User: What is the target, and how does the starting design sit on it?

Reply: The target is the FdxN element excision controlling factor protein from an unclassified Limnothrix, possibly just one domain of it. All the structures and outcomes here come from computation, and none has been measured.

User: These are the sequences.

Target: MEKLATYRQYVKEVLNDFCEFRRNASIRPEARAIAVNPIFDEANDRYAVVIDGWTTKRRDYGLIMHIDIKSSSPEDAKIWVQYNGTEVEIVQQLLDLGVPKEDLVLGYHHPSIRSFTEFALG

Starting binder: NNYPYSLLSKHKDNEKVVLRSSDSYKELVSTALKIFETLVELGDAGYVTFAVKNKKGEIVMIVSYDEKNGDIKETIEEFEKFLKQ

Structure prediction before any mutation:
Amino acid sequence: MEKLATYRQYVKEVLNDFCEFRRNASIRPEARAIAVNPIFDEANDRYAVVIDGWTTKRRDYGLIMHIDIKSSSPEDAKIWVQYNGTEVEIVQQLLDLGVPKEDLVLGYHHPSIRSFTEFALG
Amino acid sequence: NNYPYSLLSKHKDNEKVVLRSSDSYKELVSTALKIFETLVELGDAGYVTFAVKNKKGEIVMIVSYDEKNGDIKETIEEFEKFLKQ
Repeated sequence: MEKLATYRQYVKEVLNDFCEFRRNASIRPEARAIAVNPIFDEANDRYAVVIDGWTTKRRDYGLIMHIDIKSSSPEDAKIWVQYNGTEVEIVQQLLDLGVPKEDLVLGYHHPSIRSFTEFALG
Repeated sequence: NNYPYSLLSKHKDNEKVVLRSSDSYKELVSTALKIFETLVELGDAGYVTFAVKNKKGEIVMIVSYDEKNGDIKETIEEFEKFLKQ
């Protein structure tokens, strides 16, 4: 399987697994009012998770995960972790699936900081 | 990996991530300090905390920005706060 196709599969798997986990963990009555929605723009390789709902007194809404895949060819693709506002270690999950560090970009870091990491520059 | 130390970062709301590993915790602290120099220039130093972790997963150093004094602070006492962010 080409790298781009593999990375699409991994990103969707990680995000869908999180959504399933979060929904199952929301068994408490107040938490059941909060939806966990994957929003996948596969044509442009933009993958997000949004929550929406209410706790007792508070609107609970927002983008909580965002991953892009950027590629110049099916064999030259990188996964950009743009945002992860959850306790789940998405970067480690992608590493465990076999994504090499040179294909993972910490997109929320300024490019000049990325050179101090073992991850890709961009 | 086989290295005894890892440098972790917590940037704003983003997940904690192991940025690199090394035989030397001092090298990892130095790396964190260099990153903070860039973050200070960008005005973002208050958004990041670094920790150095050993093989057992124990935090042996925390590097953060001290807003009160405008300086970078190195302390072990921030260990529980780092884990709860």

Which parts meet?

Reply: The binder's first strand brings H11 against target Y108 and H109. The following loop, with D13, N14 and E15, lies along the target from Y83 to V91. In the second strand, V17 touches target V91 and F119, while L19, R20 and S21 run beside target F116 to E118. The binder's first helix sets T31, K34, I35, L39 and L42 against target F116, I113 and H110.

User: The first trial is D13S, in the binder's loop. Is predicted binding tighter or looser?

Reply: Neither, really. Serine keeps aspartate's hydrogen bond to target Y83 but loses the packing against it, and binder E15 gives up its backbone bond to target N84. The negative charge seems dispensable. The starting design remains the current lead.

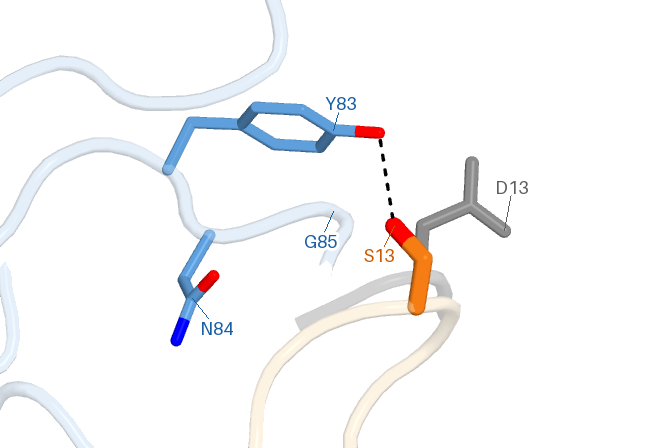
D13S near target Y83, N84 and G85, with the old side chain gray, the new one orange and target residues blue. In every panel, a dashed line is a polar contact in that particular model; the text counts only contacts that most of the models share.

User: True or false: E15Y, in the same loop, would boost predicted affinity.

Reply: False; it goes down. Glutamate hydrogen-bonds to target N84 and the backbone of I90 and V91, and lies against E89. With tyrosine, the binder has no reliable placement. The ring may be too bulky here.

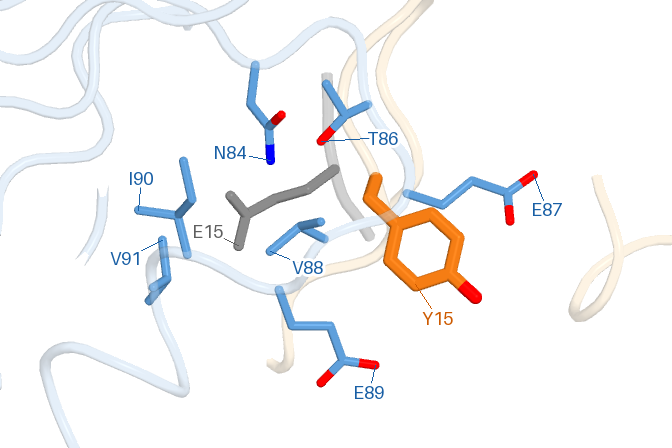
E15Y beside target N84, E89, I90 and V91.

User: Is modelled binding preserved in the T38Y variant?

Reply: Yes, essentially. In the first helix, threonine only grazes target S112 and I113, whereas tyrosine rests against S112 and F116. Binder H11, D13 and E15 lose contacts, however, which may cancel that gain. The replacement is not kept.

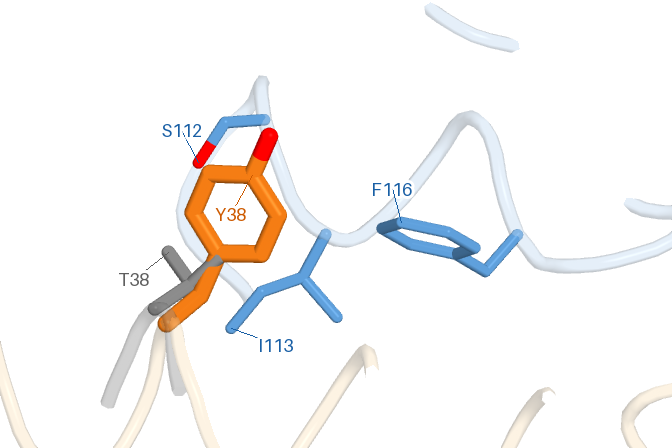
T38Y with target S112, I113 and F116.

User: Tighter or looser after N14V?

Reply: Looser, by prediction. This loop asparagine touches target Y83 and Y108 and hydrogen-bonds to the backbone of N84. Valine's side chain cannot form such a bond, which may be why the complex becomes uncertain.

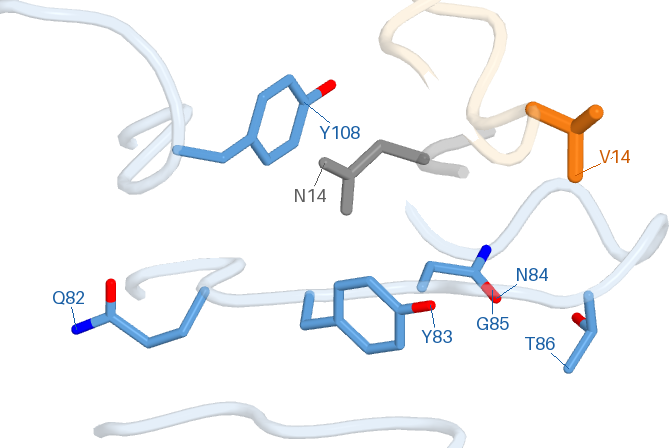
N14V laid onto the earlier design's pose, near target Y83, N84 and Y108.

User: True or false: E15I would raise computed affinity.

Reply: False; it falls. As with tyrosine, no dependable binding arrangement emerges. Isoleucine cannot make glutamate's side-chain hydrogen bonds, and its branched shape may crowd target N84 to V91. This trial cannot separate those explanations.

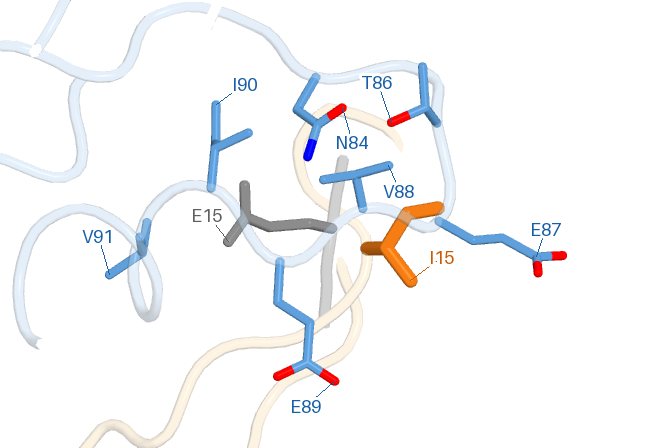
E15I alongside target N84, E89, I90 and V91.

User: Does predicted binding hold up with I35V?

Reply: Yes, it is about level. Valine is one carbon smaller but still hydrophobic, and it reaches the same target residues, I113 and F116, from the first helix. The starting design is still the current lead.

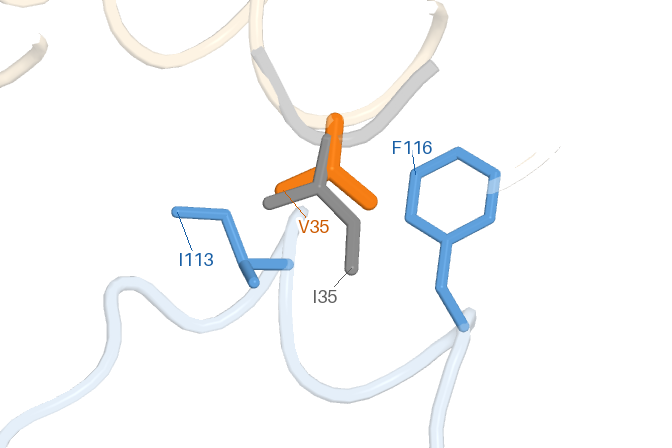
I35V facing target I113 and F116.

User: Tighter or looser with S9E, in the first strand?

Reply: Tighter, in the prediction. Serine hardly reaches target H109, while the longer glutamate lies against it and forms a hydrogen bond. A carboxylate suits a histidine partner, and this apparently outweighs losing binder H11's contact with H109 and D13's bond to target Y83. S9E becomes the current lead.

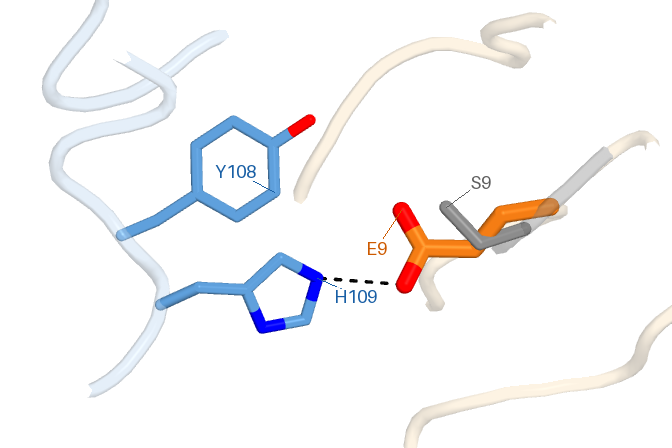
S9E next to target Y108 and H109.

User: True or false: adding V17W would improve predicted affinity.

Reply: False; it drops sharply. From the second strand, valine nestles against target V91 and F119. Tryptophan leaves the binder without a trustworthy position, probably because its double ring overfills that hydrophobic site.

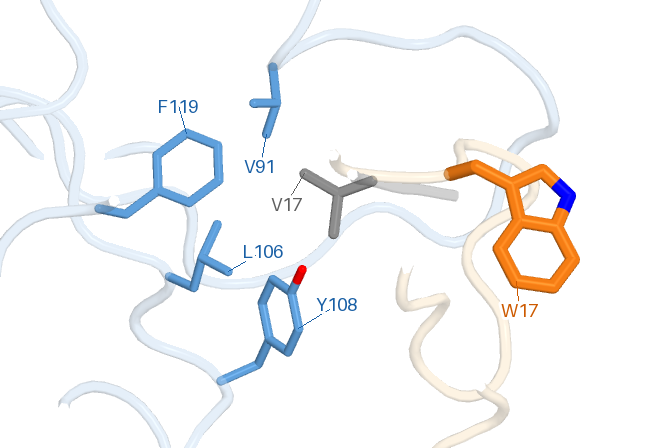
V17W superposed on the earlier design's pose, among target V91, L106, Y108 and F119.

User: Is computed binding preserved with L42P?

Reply: No, it's reduced. Leucine leans on target H110, and proline makes no consistent contact with the target. Proline also lacks the backbone NH that a helix uses for hydrogen bonding, so it may disturb the first helix too.

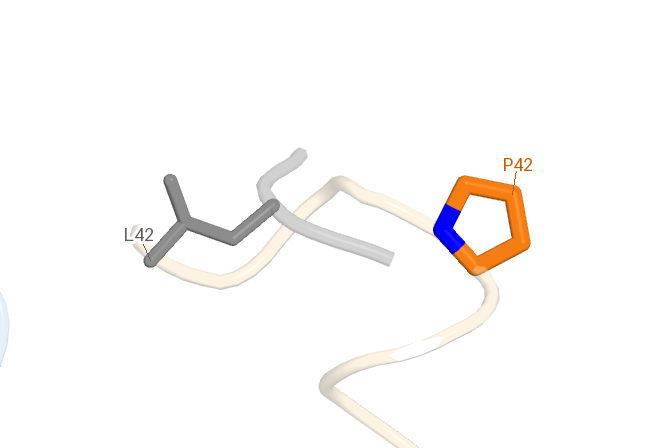
L42P with the old binder laid onto the new pose and no target residue near enough to draw.

User: Tighter or looser after E15A?

Reply: Predicted to be tighter. Alanine gives up glutamate's hydrogen bonds to target N84, I90 and V91 and sits against E87 and E89. The loop's contacts shift: binder N14 loses a bond to the backbone of target N84, while D13 gains one and also touches target Y108. Binder H11 regains target H109.

Since tyrosine and isoleucine both fare poorly, small size seems to matter more than hydrophobicity. Removing a negative charge near two target glutamates may also help. The current lead is now S9E+E15A.

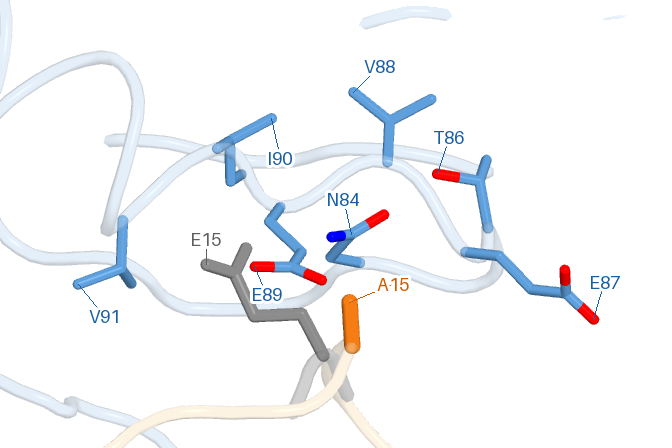
E15A near target N84, E87, E89, I90 and V91.

User: True or false: D13S would boost predicted affinity on this background.

Reply: False; it stays level. Like aspartate, serine touches target Y83 and Y108 and keeps the backbone bond to N84, although binder H11 slips off target H109. Again the charge appears unnecessary, and the current lead stands.

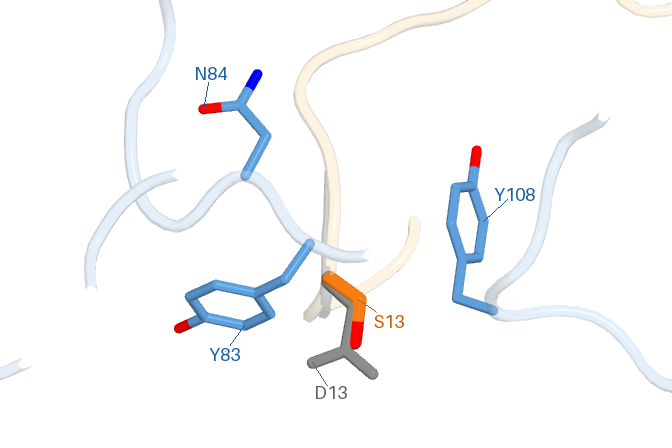
D13S with target Y83, N84 and Y108.

User: Is modelled binding preserved in the E9I variant?

Reply: No, it's greatly reduced. Isoleucine still touches target H109 but cannot hydrogen-bond to it. The loop also rearranges, with binder A15 taking over backbone pairing to target N84 from D13 and N14. The missing polar bond is a plausible cause.

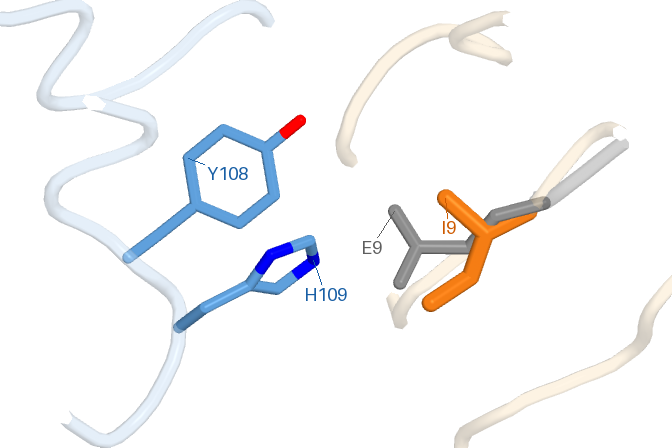
E9I beside target Y108 and H109.

User: Tighter or looser with D13G?

Reply: Looser, as computed. Glycine loses the contacts with target Y83 and Y108 and the backbone bond to N84, and only brushes G85 to E87. Binder K10 gains a salt bridge to target E87 and A15 a backbone bond to T86, but these apparently do not compensate. The loop may need a side chain here to steady it.

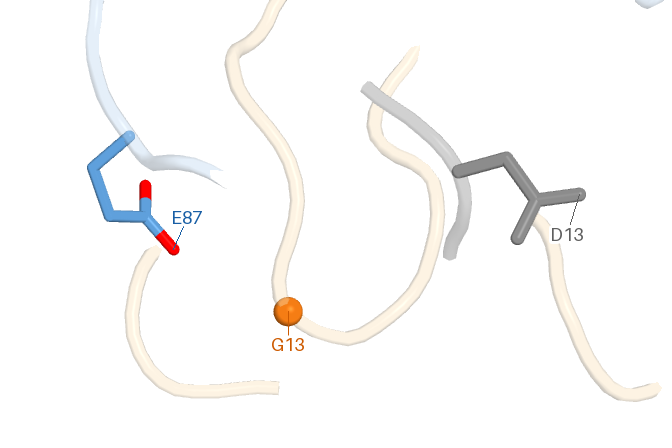
D13G near target E87, with the old binder laid onto the new pose.

User: True or false: D13V would increase predicted affinity.

Reply: True, and by a lot. Aspartate touches target Y83 and Y108, while valine sits against Y83 and G85. Backbone pairing with target N84 passes from binder positions 13 and 14 to A15, and binder V17 now reaches target L106.

Valine's nonpolar surface probably suits the tyrosine ring, and its branching may stiffen the loop. That fits serine being neutral and glycine costly. S9E+D13V+E15A becomes the current lead.

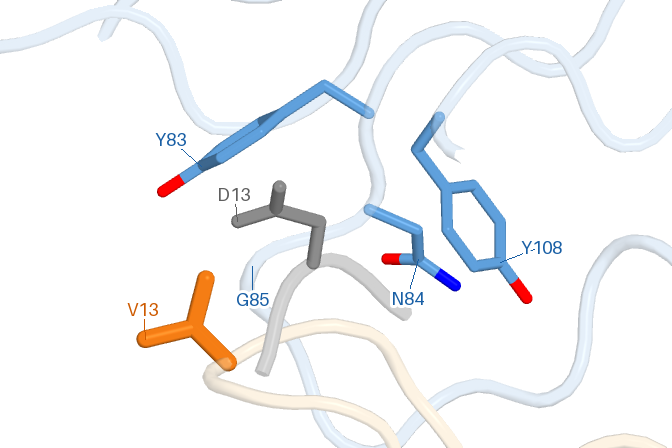
D13V among target Y83, N84, G85 and Y108.

User: Does predicted binding hold up with R20G?

Reply: No, it falls steeply. In the second strand, arginine hydrogen-bonds to the backbone of target F116 and lies along E118. Glycine keeps only a faint contact with E118 and may loosen the strand. Contacts shift elsewhere too, and a new bond from binder E9 to target Y108 does not rescue it.

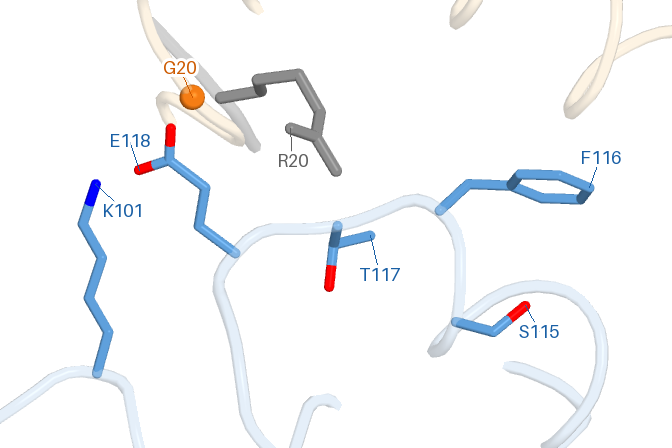
R20G near target S115, F116, T117 and E118.

User: Tighter or looser after E9M?

Reply: Much looser, in the model. Methionine reaches target H109 but loses the hydrogen bond, and binder H11, V13 and T38 each lose a contact. With both a branched and a flexible hydrophobic residue faring badly, glutamate's polar tip looks like the important feature.

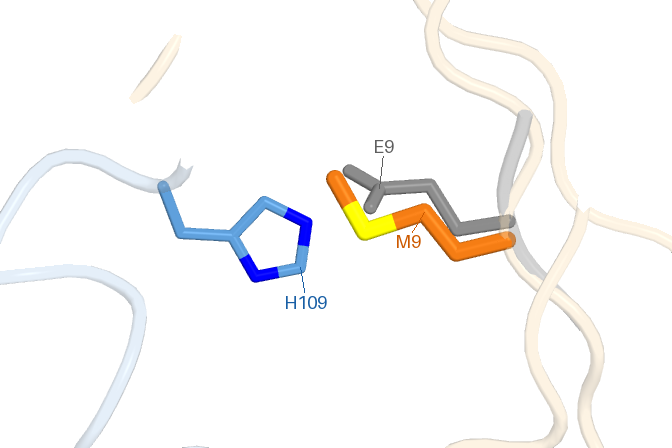
E9M against target H109.

User: True or false: L19T would boost computed affinity.

Reply: False; it goes down a long way. Threonine keeps both of leucine's interactions from the second strand, touching target T117 and pairing with the backbone of E118. Only binder V17's contact with target L106 disappears, so the contacts hardly explain so large a drop. Leucine's greater hydrophobic bulk may matter.

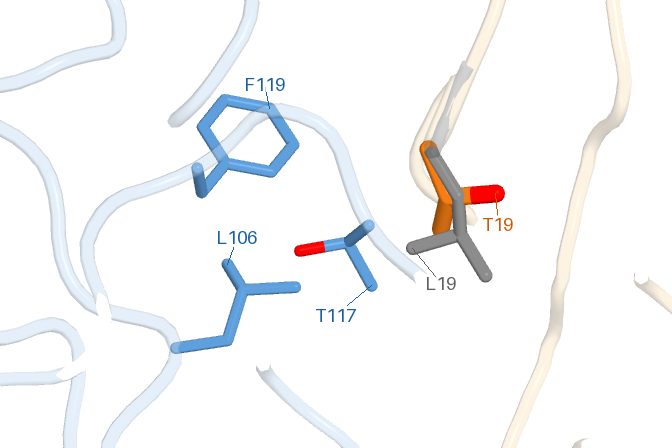
L19T with target L106, T117 and F119.

User: Is predicted binding preserved with L39F?

Reply: No, it's far weaker. Leucine meets target I113 from the first helix, and with phenylalanine the binder's placement becomes uncertain. Both are hydrophobic, so the larger, rigid ring is the likely problem.

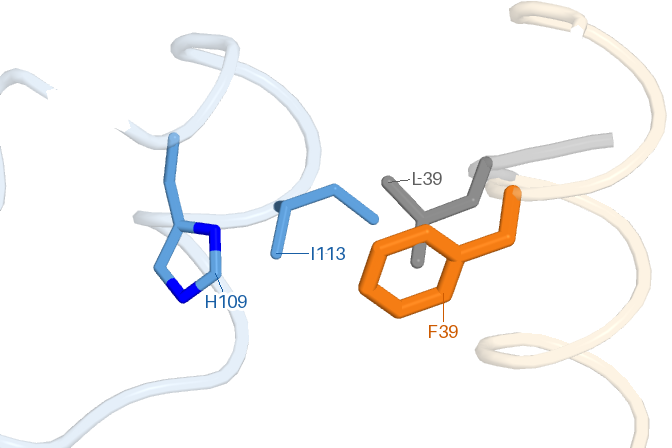
L39F near target H109 and I113.

User: Tighter or looser with I35T?

Reply: Predicted to be much looser. Isoleucine covers target I113 and F116, whereas threonine yields no convincing complex. Valine has nearly threonine's shape and is tolerated in the starting design, which suggests that the trouble is a hydroxyl in a hydrophobic patch.

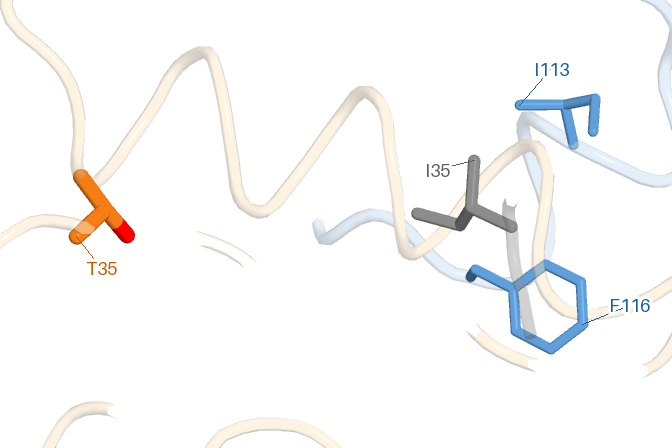
I35T overlaid on the earlier design's pose, by target I113 and F116.

User: Which design is best overall?

Reply: S9E+D13V+E15A, which is predicted to bind far better than the start and has a confidently modelled interface. Compared with the start, it also has a salt bridge from binder K16 to target E89.

Final binder: NNYPYSLLEKHKVNAKVVLRSSDSYKELVSTALKIFETLVELGDAGYVTFAVKNKKGEIVMIVSYDEKNGDIKETIEEFEKFLKQ

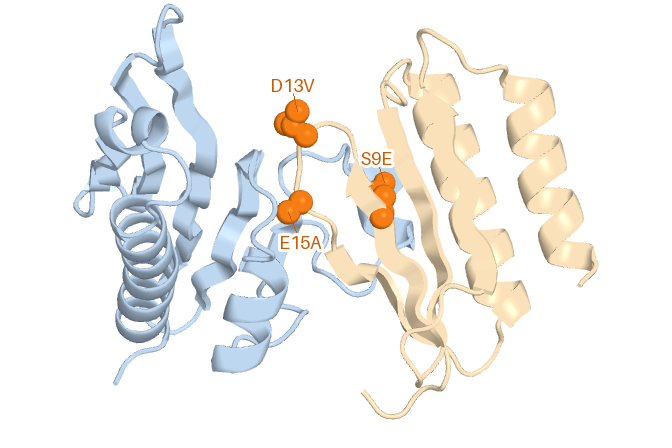
The whole final complex, with the target pale blue, the binder pale orange and side chains that differ from the start as orange spheres.

User: So what does this target want from a binder?

Reply: The predictions favor a hydrogen-bonding glutamate at binder position 9, facing target H109. In the binder's loop they favor valine at 13 against target Y83, asparagine at 14 bonding to the backbone of target N84, and a small alanine at 15 near target E87.

In the binder's second strand, they favor compact V17 against target V91, L106 and F119, with L19 and R20 along target F116 to E118. In its first helix, they favor aliphatic side chains: isoleucine or valine at 35 and leucine at 39 and 42, covering target F116, I113 and H110. Binder position 38 accepts threonine or tyrosine.

On the binder, the predictions argue against hydrophobic replacements at 9, valine at 14, tyrosine or isoleucine at 15, large rings at 17 or 39, threonine at 19 or 35, glycine at 13 or 20, and proline at 42.